Designing a minibinder for a polymerase beta nucleotidyltransferase domain

How can a small helical protein grip a surface that mixes oily rings with charged groups? This site, on a polymerase beta nucleotidyltransferase domain-containing protein from the Parcubacteria group, poses that problem. Its aromatic side chains invite burial, while its acids are costly to take out of water without a polar partner.

Target sequence: MPQKLSSQVIKTQLATVLAKHPSVVVAYIFGSYASGGVGPLSDLDLAVYLDYNQVPEQKARQEMIADIRDELVRALKIGENLDLICLNDATPFLLHEIVYKGKIIYNVDDGVRAHFEAQAMGKWLDWKWYDDQFNQAILENINRPILDICQIKQLFSN

Starting minibinder, 65 residues: SRERKRRIRLHDAAYNAFMEVLRTRPGGSPPAIFDKTVPVRRRIIVAYLRGEDDLERVRREALAR

Folding the sequences together gives this model.
């Protein structure tokens, strides 16, 4: 069922579909297709960053992602082996995985892309500090306060 | 791959657990927020290691305690 797709075919078909959606600013591939470990059951893992001014509400972004996914499935003829992520709503770990380990395959505004990637790095570094502290506490089997409440609020005000 | 997606779900559930504790504990002290978050995170990690796929359910149930 899943079909291996050449990098050029992926970029050409993706660009055609995504160009119909002016709110899509940048898109990445990640996972197997980015790393070169594609097999017959591999998913095509895609992520898009949407213009907040055009799609400010999370529900509207979710609906647009579903529509784009359906269009891509039809265009690429890969069936149900496509995952499409909205970067606007991704958690810090997922942002880090996609931005630093994925590959850009569509980009219509490099200034917006650069700003988005800088924000993603900031969110990841803020969360990583907490993530490390929680993991250390679990490993040491110790419940210790790590931050006061003001520091926690500052971390998540971004 | 499937293992990568499971790893992402683990990290998402852990992040969402902290954010839920923070959101629902107005006026909580840092030790109280930490004391609530660490056990929930531990339950999510244990469930992940046991092969559970629905880590959001595990998070929800752990937070209900």
């Amino acid at each position: 069922m899943p079909q291996k797709l050449s990098s050029q075919v992926i970029k050409t078909q993706l660009a055609t579909v995504l160009a119909k959606h002016p709110s899509v600013v940048v898109a990445y591939i990640f996972g197997s297709y980015a790393s070169g470990g594609v097999g017959p059951l591999s998913d095509l893992d895609l992520a898009v960053y949407l213009d907040y001014n055009q799609v400010p509400e999370q529900k509207a972004r979710q609906e647009m992602i579903a529509d784009i996914r359906d269009e891509l499935v039809r265009a690429l003829k890969i069936g149900e082996n496509l995952d499409l992520i909205c970067l606007n709503d991704a958690t810090p770990f997922l942002l880090h995985e996609i931005v630093y380990k994925g590959k850009i395959i569509y980009n219509v505004d490099d200034g917006v892309r650069a700003h988005f990637e800088a924000q993603a790095m900031g969110k990841w570094l803020d969360w990583k500090w907490y993530d490390d502290q929680f993991n250390q506490a679990i490993l040491e089997n110790i419940n210790r306060p790590i931050l006061d409440i003001c520091q926690i609020k500052q971390l998540f005000s971004n | 791959s499937r293992e990568r997606k499971r790893r992402i779900r683990l990290h998402d559930a852990a992040y969402n657990a902290f954010m839920e504790v923070l959101r629902t504990r107005p006026g909580g002290s840092p030790p109280a927020i930490f004391d609530k978050t660490v056990p929930v995170r531990r339950r999510i990690i244990v469930a992940y290691l046991r092969g559970e796929d629905d880590l959001e359910r595990v998070r929800r149930e752990a937070l209900a305690r």

All structures and outcomes here are model predictions, and experiments might show something different. Each round makes changes to the binder and is compared with the baseline, the best design so far.

Round 1. What happens with Asp12 to Gln and Phe18 to His? In the first helix, Asp12 hydrogen-bonds to target Thr91, and Phe18 lies against target Trp127, Tyr130 and Phe134. Prediction: Computed binding goes down, so the baseline stays. Gln12 touches Thr91 without the hydrogen bond, while His18 gains one to Tyr130 but leaves Phe134. Either loss could matter.

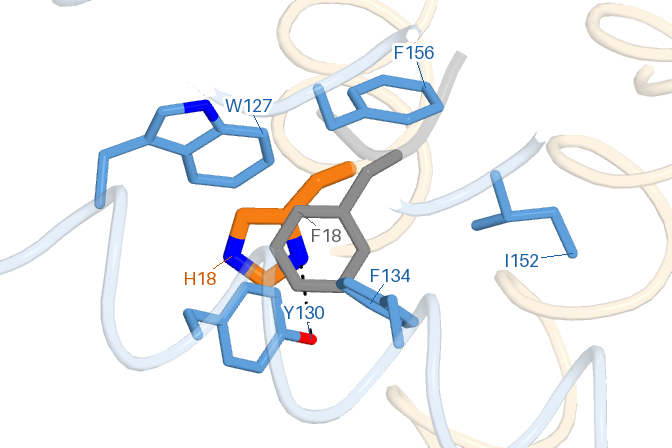
Phe18 to His near target Trp127, Tyr130 and Phe134, with the old side chain gray, the new one orange and target residues blue. Each close-up shows one of several predicted models, with close polar atoms joined by dashes; a bond that most other predictions lack is treated as absent in the text.

Round 2. How do Phe18 to Ile and Phe34 to Ile fare? Both rings touch target Phe134, and Phe34, in the second helix, also meets target Ala137. Prediction: Computed binding goes down sharply, and the pair is dropped. No reliable pose emerges. Isoleucine is oily too, but may lack the reach and flat face this aromatic patch suits.

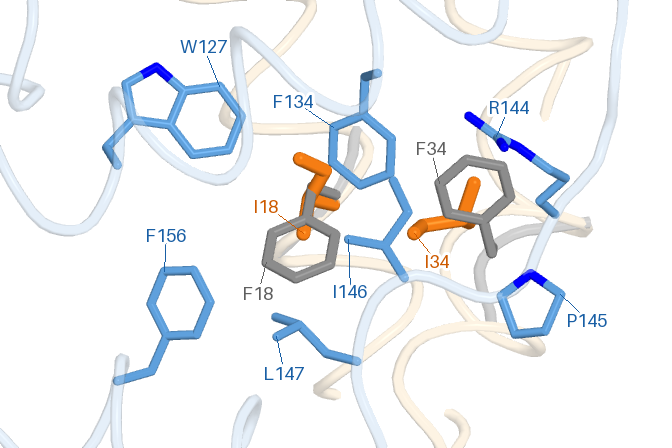
Phe18 to Ile and Phe34 to Ile, overlaid on the baseline pose near target Trp127 and Phe134.

Round 3. What about Pro30 to Leu and Val38 to Tyr? Both are in the second helix, where Pro30 makes no lasting target contact and Val38 rests on target Phe134. Prediction: The baseline stands, as computed binding goes down. The binder's placement is uncertain. Tyrosine might crowd the interface, or losing proline might alter the start of the helix.

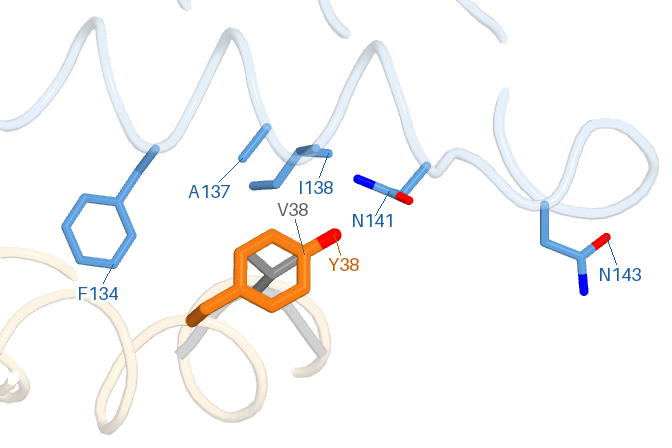
Val38 to Tyr beside target Phe134, Ala137 and Ile138.

Round 4. What follows from Asp12 to Ser and Arg42 to Met? Asp12 bonds to target Thr91, while Arg42, in the second helix, only grazes target Ile138. Prediction: Computed binding goes far down, and neither change is kept. With no settled pose, one guess is that the shorter, neutral serine cannot replace aspartate's hydrogen bond.

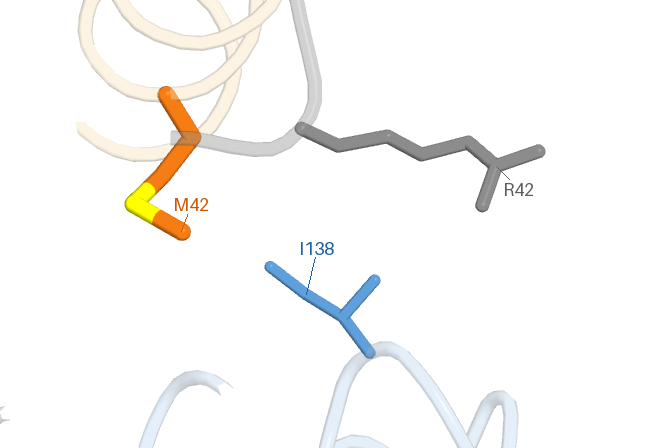
Arg42 to Met, overlaid on the baseline pose beside target Ile138.

Round 5. Where do Phe34 to His and Val38 to Arg lead? The old residues both cover target Phe134. Prediction: Down goes computed binding, by a wide margin, leaving the baseline in place. The model cannot dock this variant with confidence. Polar and charged groups are probably poor cover for an oily ring.

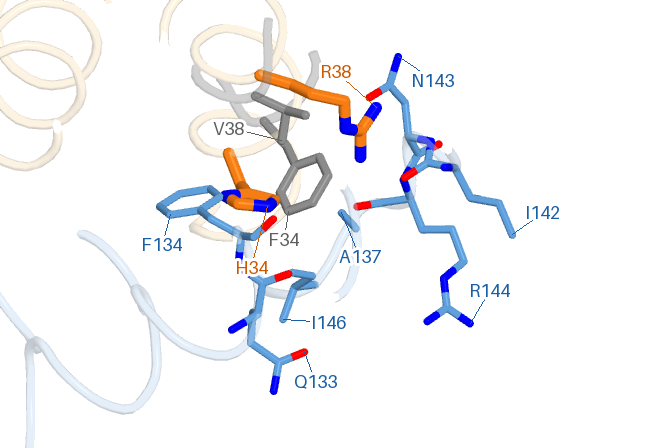
Phe34 to His and Val38 to Arg, overlaid on the baseline pose near target Phe134 and Ala137.

Round 6. What do Lys5 to Val and Asp12 to His do? Lys5, in the first helix, forms salt bridges with target Asp43, Asp45 and Asp83, and Asp12 holds target Thr91. Prediction: The pair is discarded, with computed binding going down steeply. The pose is unresolved. Valine cannot offset the acid cluster's charge, a plausible cost, though His12 may share the blame.

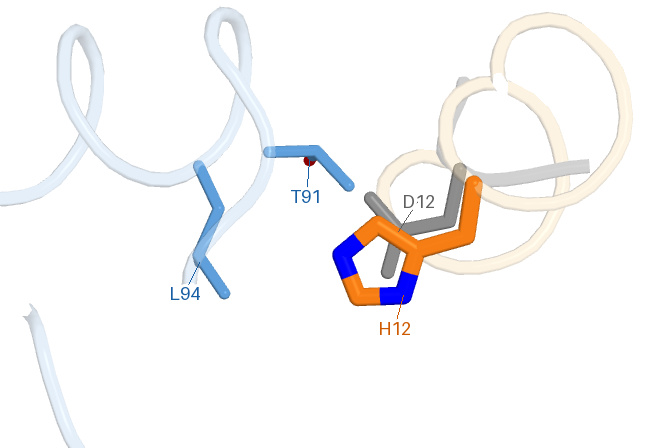
Asp12 to His, overlaid on the baseline pose near target Thr91 and Leu94.

Round 7. What comes of His11 to Leu and Arg41 to Leu? His11, in the first helix, leans on target Phe93. From the second, Arg41 pairs with target Asp131, hydrogen-bonds to Asn135 and touches Phe134 and Ile138. Prediction: Computed binding goes down heavily, and the baseline holds. No dependable pose is found. Leucine at 41 can supply neither the salt bridge nor the hydrogen bond, which may explain this.

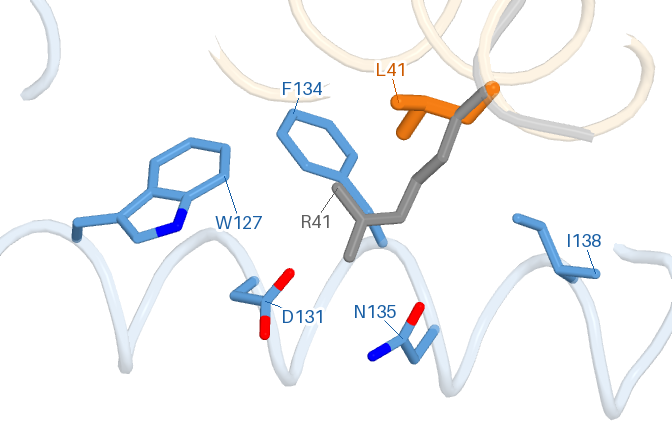
Arg41 to Leu, overlaid on the baseline pose near target Asp131, Asn135 and Ile138.

Round 8. And His11 to Asp with Asp12 to Asn? These neighbors contact target Phe93 and Thr91, respectively. Prediction: Neither is retained, because computed binding goes far down. The arrangement is uncertain, but shifting the negative charge along by one residue may press it against an oily ring and weaken the bond to Thr91.

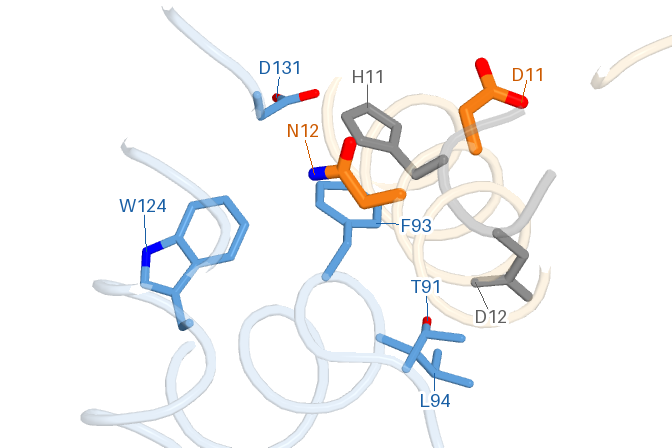
His11 to Asp and Asp12 to Asn, overlaid on the baseline pose near target Thr91 and Phe93.

Round 9. What is the effect of His11 to Gln and Arg41 to Lys? His11 meets target Phe93, and Arg41 engages target Asp131, Phe134, Asn135 and Ile138. Prediction: Computed binding goes up, and both changes enter the baseline. Gln11 still touches Phe93. Lys41 loses Phe134 but keeps the salt bridge, the hydrogen bond and Ile138. The preserved charge probably makes the swap tolerable, though the contacts do not explain the gain.

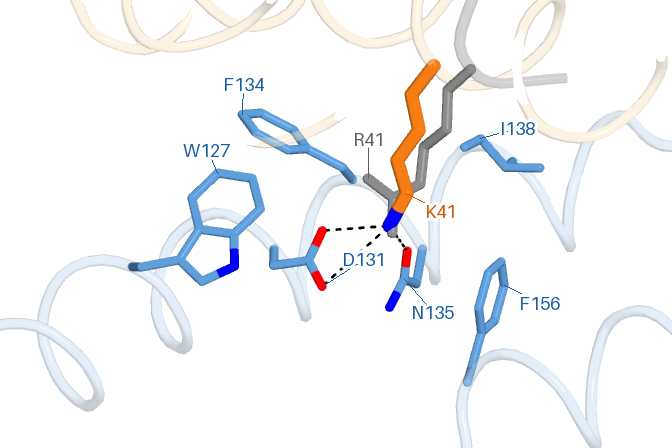
Arg41 to Lys among target Asp131, Phe134, Asn135 and Ile138.

Round 10. How do Tyr15 to Phe and Leu55 to Met play out? Tyr15, in the first helix, nestles against target Thr91, Pro92 and Trp127. Leu55, in the third, has no regular target contact. Prediction: Computed binding goes down greatly, so both are set aside. No trustworthy pose results. The tyrosine hydroxyl may matter, or Met55 may disturb the fold, but the contacts settle neither idea.

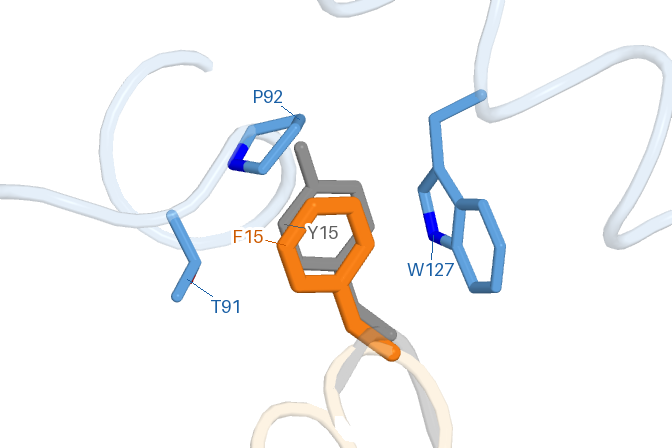
Tyr15 to Phe beside target Thr91, Pro92 and Trp127.

Round 11. What about Gln11 to Thr and Lys41 to Tyr? Gln11 touches target Phe93, while Lys41 contacts target Asp131, Asn135 and Ile138. Prediction: The baseline remains, with computed binding going far down. The binder has no clear placement. As in round 7, position 41 loses its positive charge, again suggesting that Asp131 needs a partner.

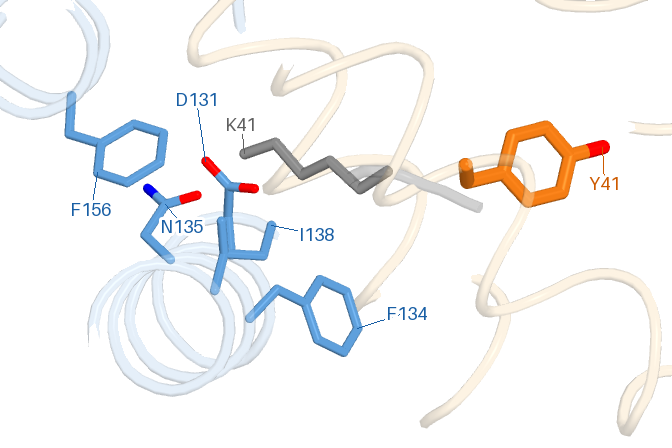
Lys41 to Tyr, overlaid on the baseline pose near target Asp131, Asn135 and Ile138.

Round 12. What happens with Ala14 to Val and Tyr48 to His? Ala14, in the first helix, touches target Trp127, and Tyr48, in the second, touches target Leu155. Prediction: Both are carried forward, as computed binding goes up. Each keeps its partner, and binder Arg4 picks up a contact with target Gly31. The larger valine may fit more snugly against the tryptophan, but its share cannot be separated from histidine's.

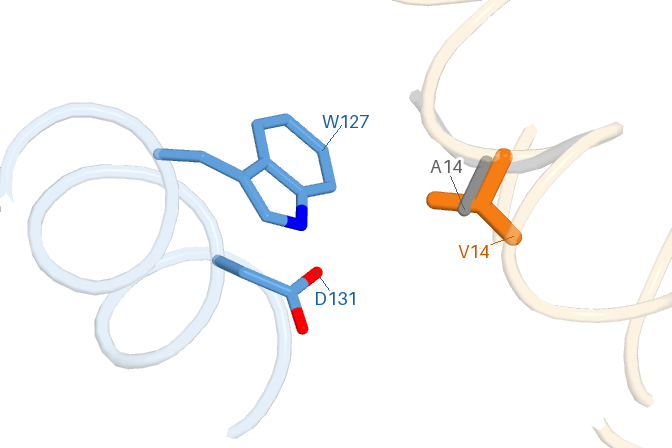
Ala14 to Val near target Trp127 and Asp131.

Round 13. How do Asp12 to Gln and Arg42 to Ala fare? Asp12 bonds to target Thr91, and Arg42 brushes target Ile138, Asn143 and Leu147. Prediction: Computed binding goes down sharply, and the baseline is unchanged. The pose is unreliable. Since Arg42 makes only glancing contacts, losing the aspartate is the likelier cause.

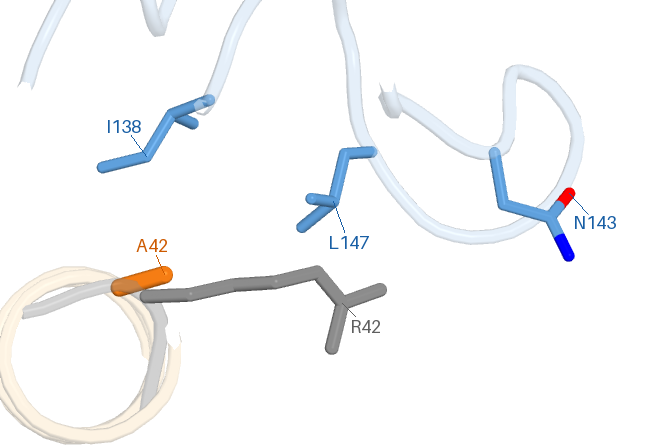
Arg42 to Ala, overlaid on the baseline pose near target Ile138, Asn143 and Leu147.

Round 14. What do Asp12 to Gln and Phe18 to His do on the present baseline? Asp12 holds target Thr91, and Phe18 sits against target Trp127, Tyr130 and Phe134. Prediction: Again computed binding goes down, and the pair is dropped. His18 keeps those aromatic neighbors and hydrogen-bonds to target Asp131, while Gln12 only skims target Thr91 and Leu94. The Thr91 hydrogen bond is missing here as in round 1, making it a reasonable suspect.

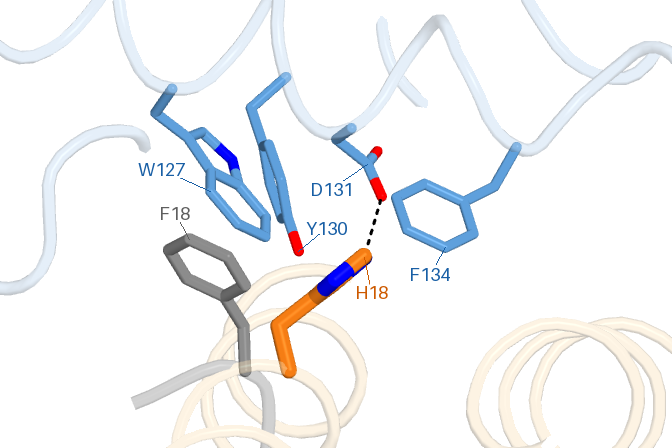
Phe18 to His among target Trp127, Tyr130, Asp131 and Phe134.

Round 15. Where do Ser1 to Asn and Tyr15 to Lys lead? Ser1, at the binder's tip, hardly reaches target Ser32, whereas Tyr15 rests on target Thr91, Pro92 and Trp127. Prediction: Computed binding goes a long way down, and neither is adopted. No firm pose appears. A flexible, charged lysine is probably a poor substitute for tyrosine in this spot.

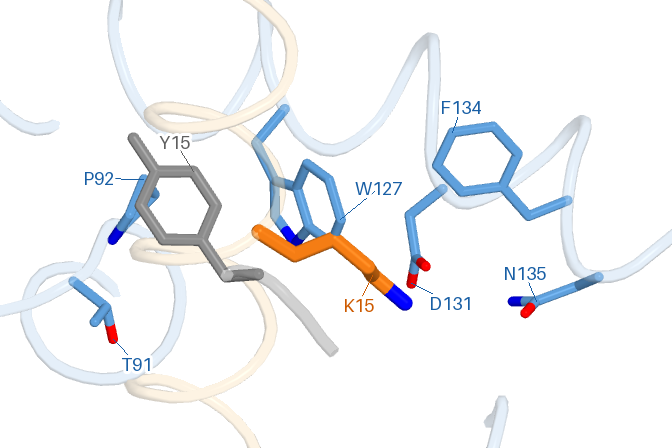
Tyr15 to Lys, overlaid on the baseline pose near target Thr91, Pro92 and Trp127.

Round 16. What comes of Arg7 to Tyr and Arg42 to Ala? Arg7, in the first helix, hydrogen-bonds to the backbone of target Ser157, and Arg42 lightly touches target Ile138, Asn143 and Leu147. Prediction: Computed binding goes up, and both join the baseline. Tyr7 lies against target Phe93, Leu155 and Asn158 and hydrogen-bonds to the Leu155 backbone, while Ala42 settles on Ile138. Binder Arg4 trades its salt bridge from target Asp45 to Glu97, close to the like-charged Lys101. Tyrosine's ring and hydroxyl seem well matched to this partly oily spot, though Ala42 may contribute too.

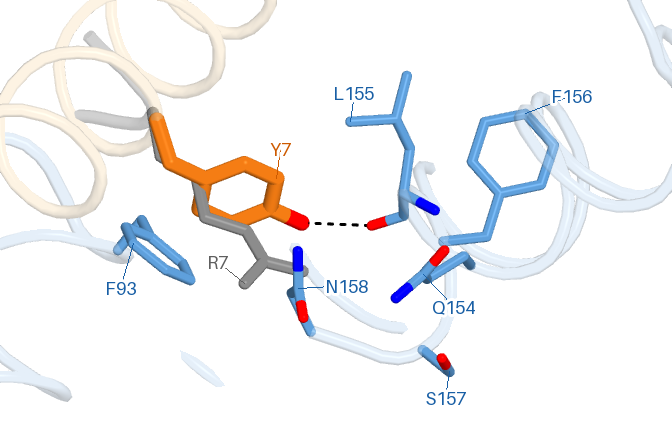
Arg7 to Tyr near target Phe93, Leu155, Ser157 and Asn158.

The best design overall comes from round 16 and carries Arg7 to Tyr, His11 to Gln, Ala14 to Val, Arg41 to Lys, Arg42 to Ala and Tyr48 to His. Its predicted binding is far above the starting design's, and its interface is modelled with confidence.

Final sequence: SRERKRYIRLQDAVYNAFMEVLRTRPGGSPPAIFDKTVPVKARIIVAHLRGEDDLERVRREALAR

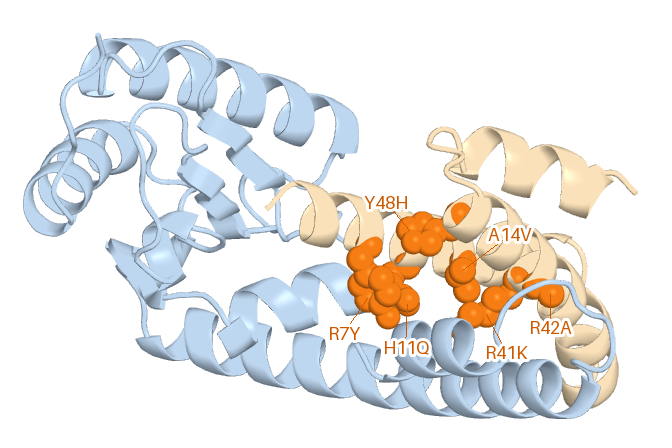
The whole final complex, with the target pale blue, the binder pale orange and side chains that differ from the start as orange spheres.

What does this target want from a binder? Changes always come in pairs here, so preferences at single positions are inferences. The predictions favor oily cover for the target's Trp127, Tyr130 and Phe134, supplied by binder Val14, Tyr15, Phe18, Phe34 and Val38. They also favor Tyr7 between target Phe93 and Leu155, neutral Gln11 against Phe93, and a small Ala42 on target Ile138, with binder Ile45 and His48 adding to the cover on Leu155.

Among polar contacts, the predictions favor positive side chains at binder position 5, facing target Asp43, Asp45 and Asp83, and at position 41, facing target Asp131. Binder Asp12 appears worth keeping for target Thr91, since every variant replacing it has lower computed binding. They argue against removing those charges, replacing the aromatic residues at 15, 18 and 34, or putting bulky polar groups at 38.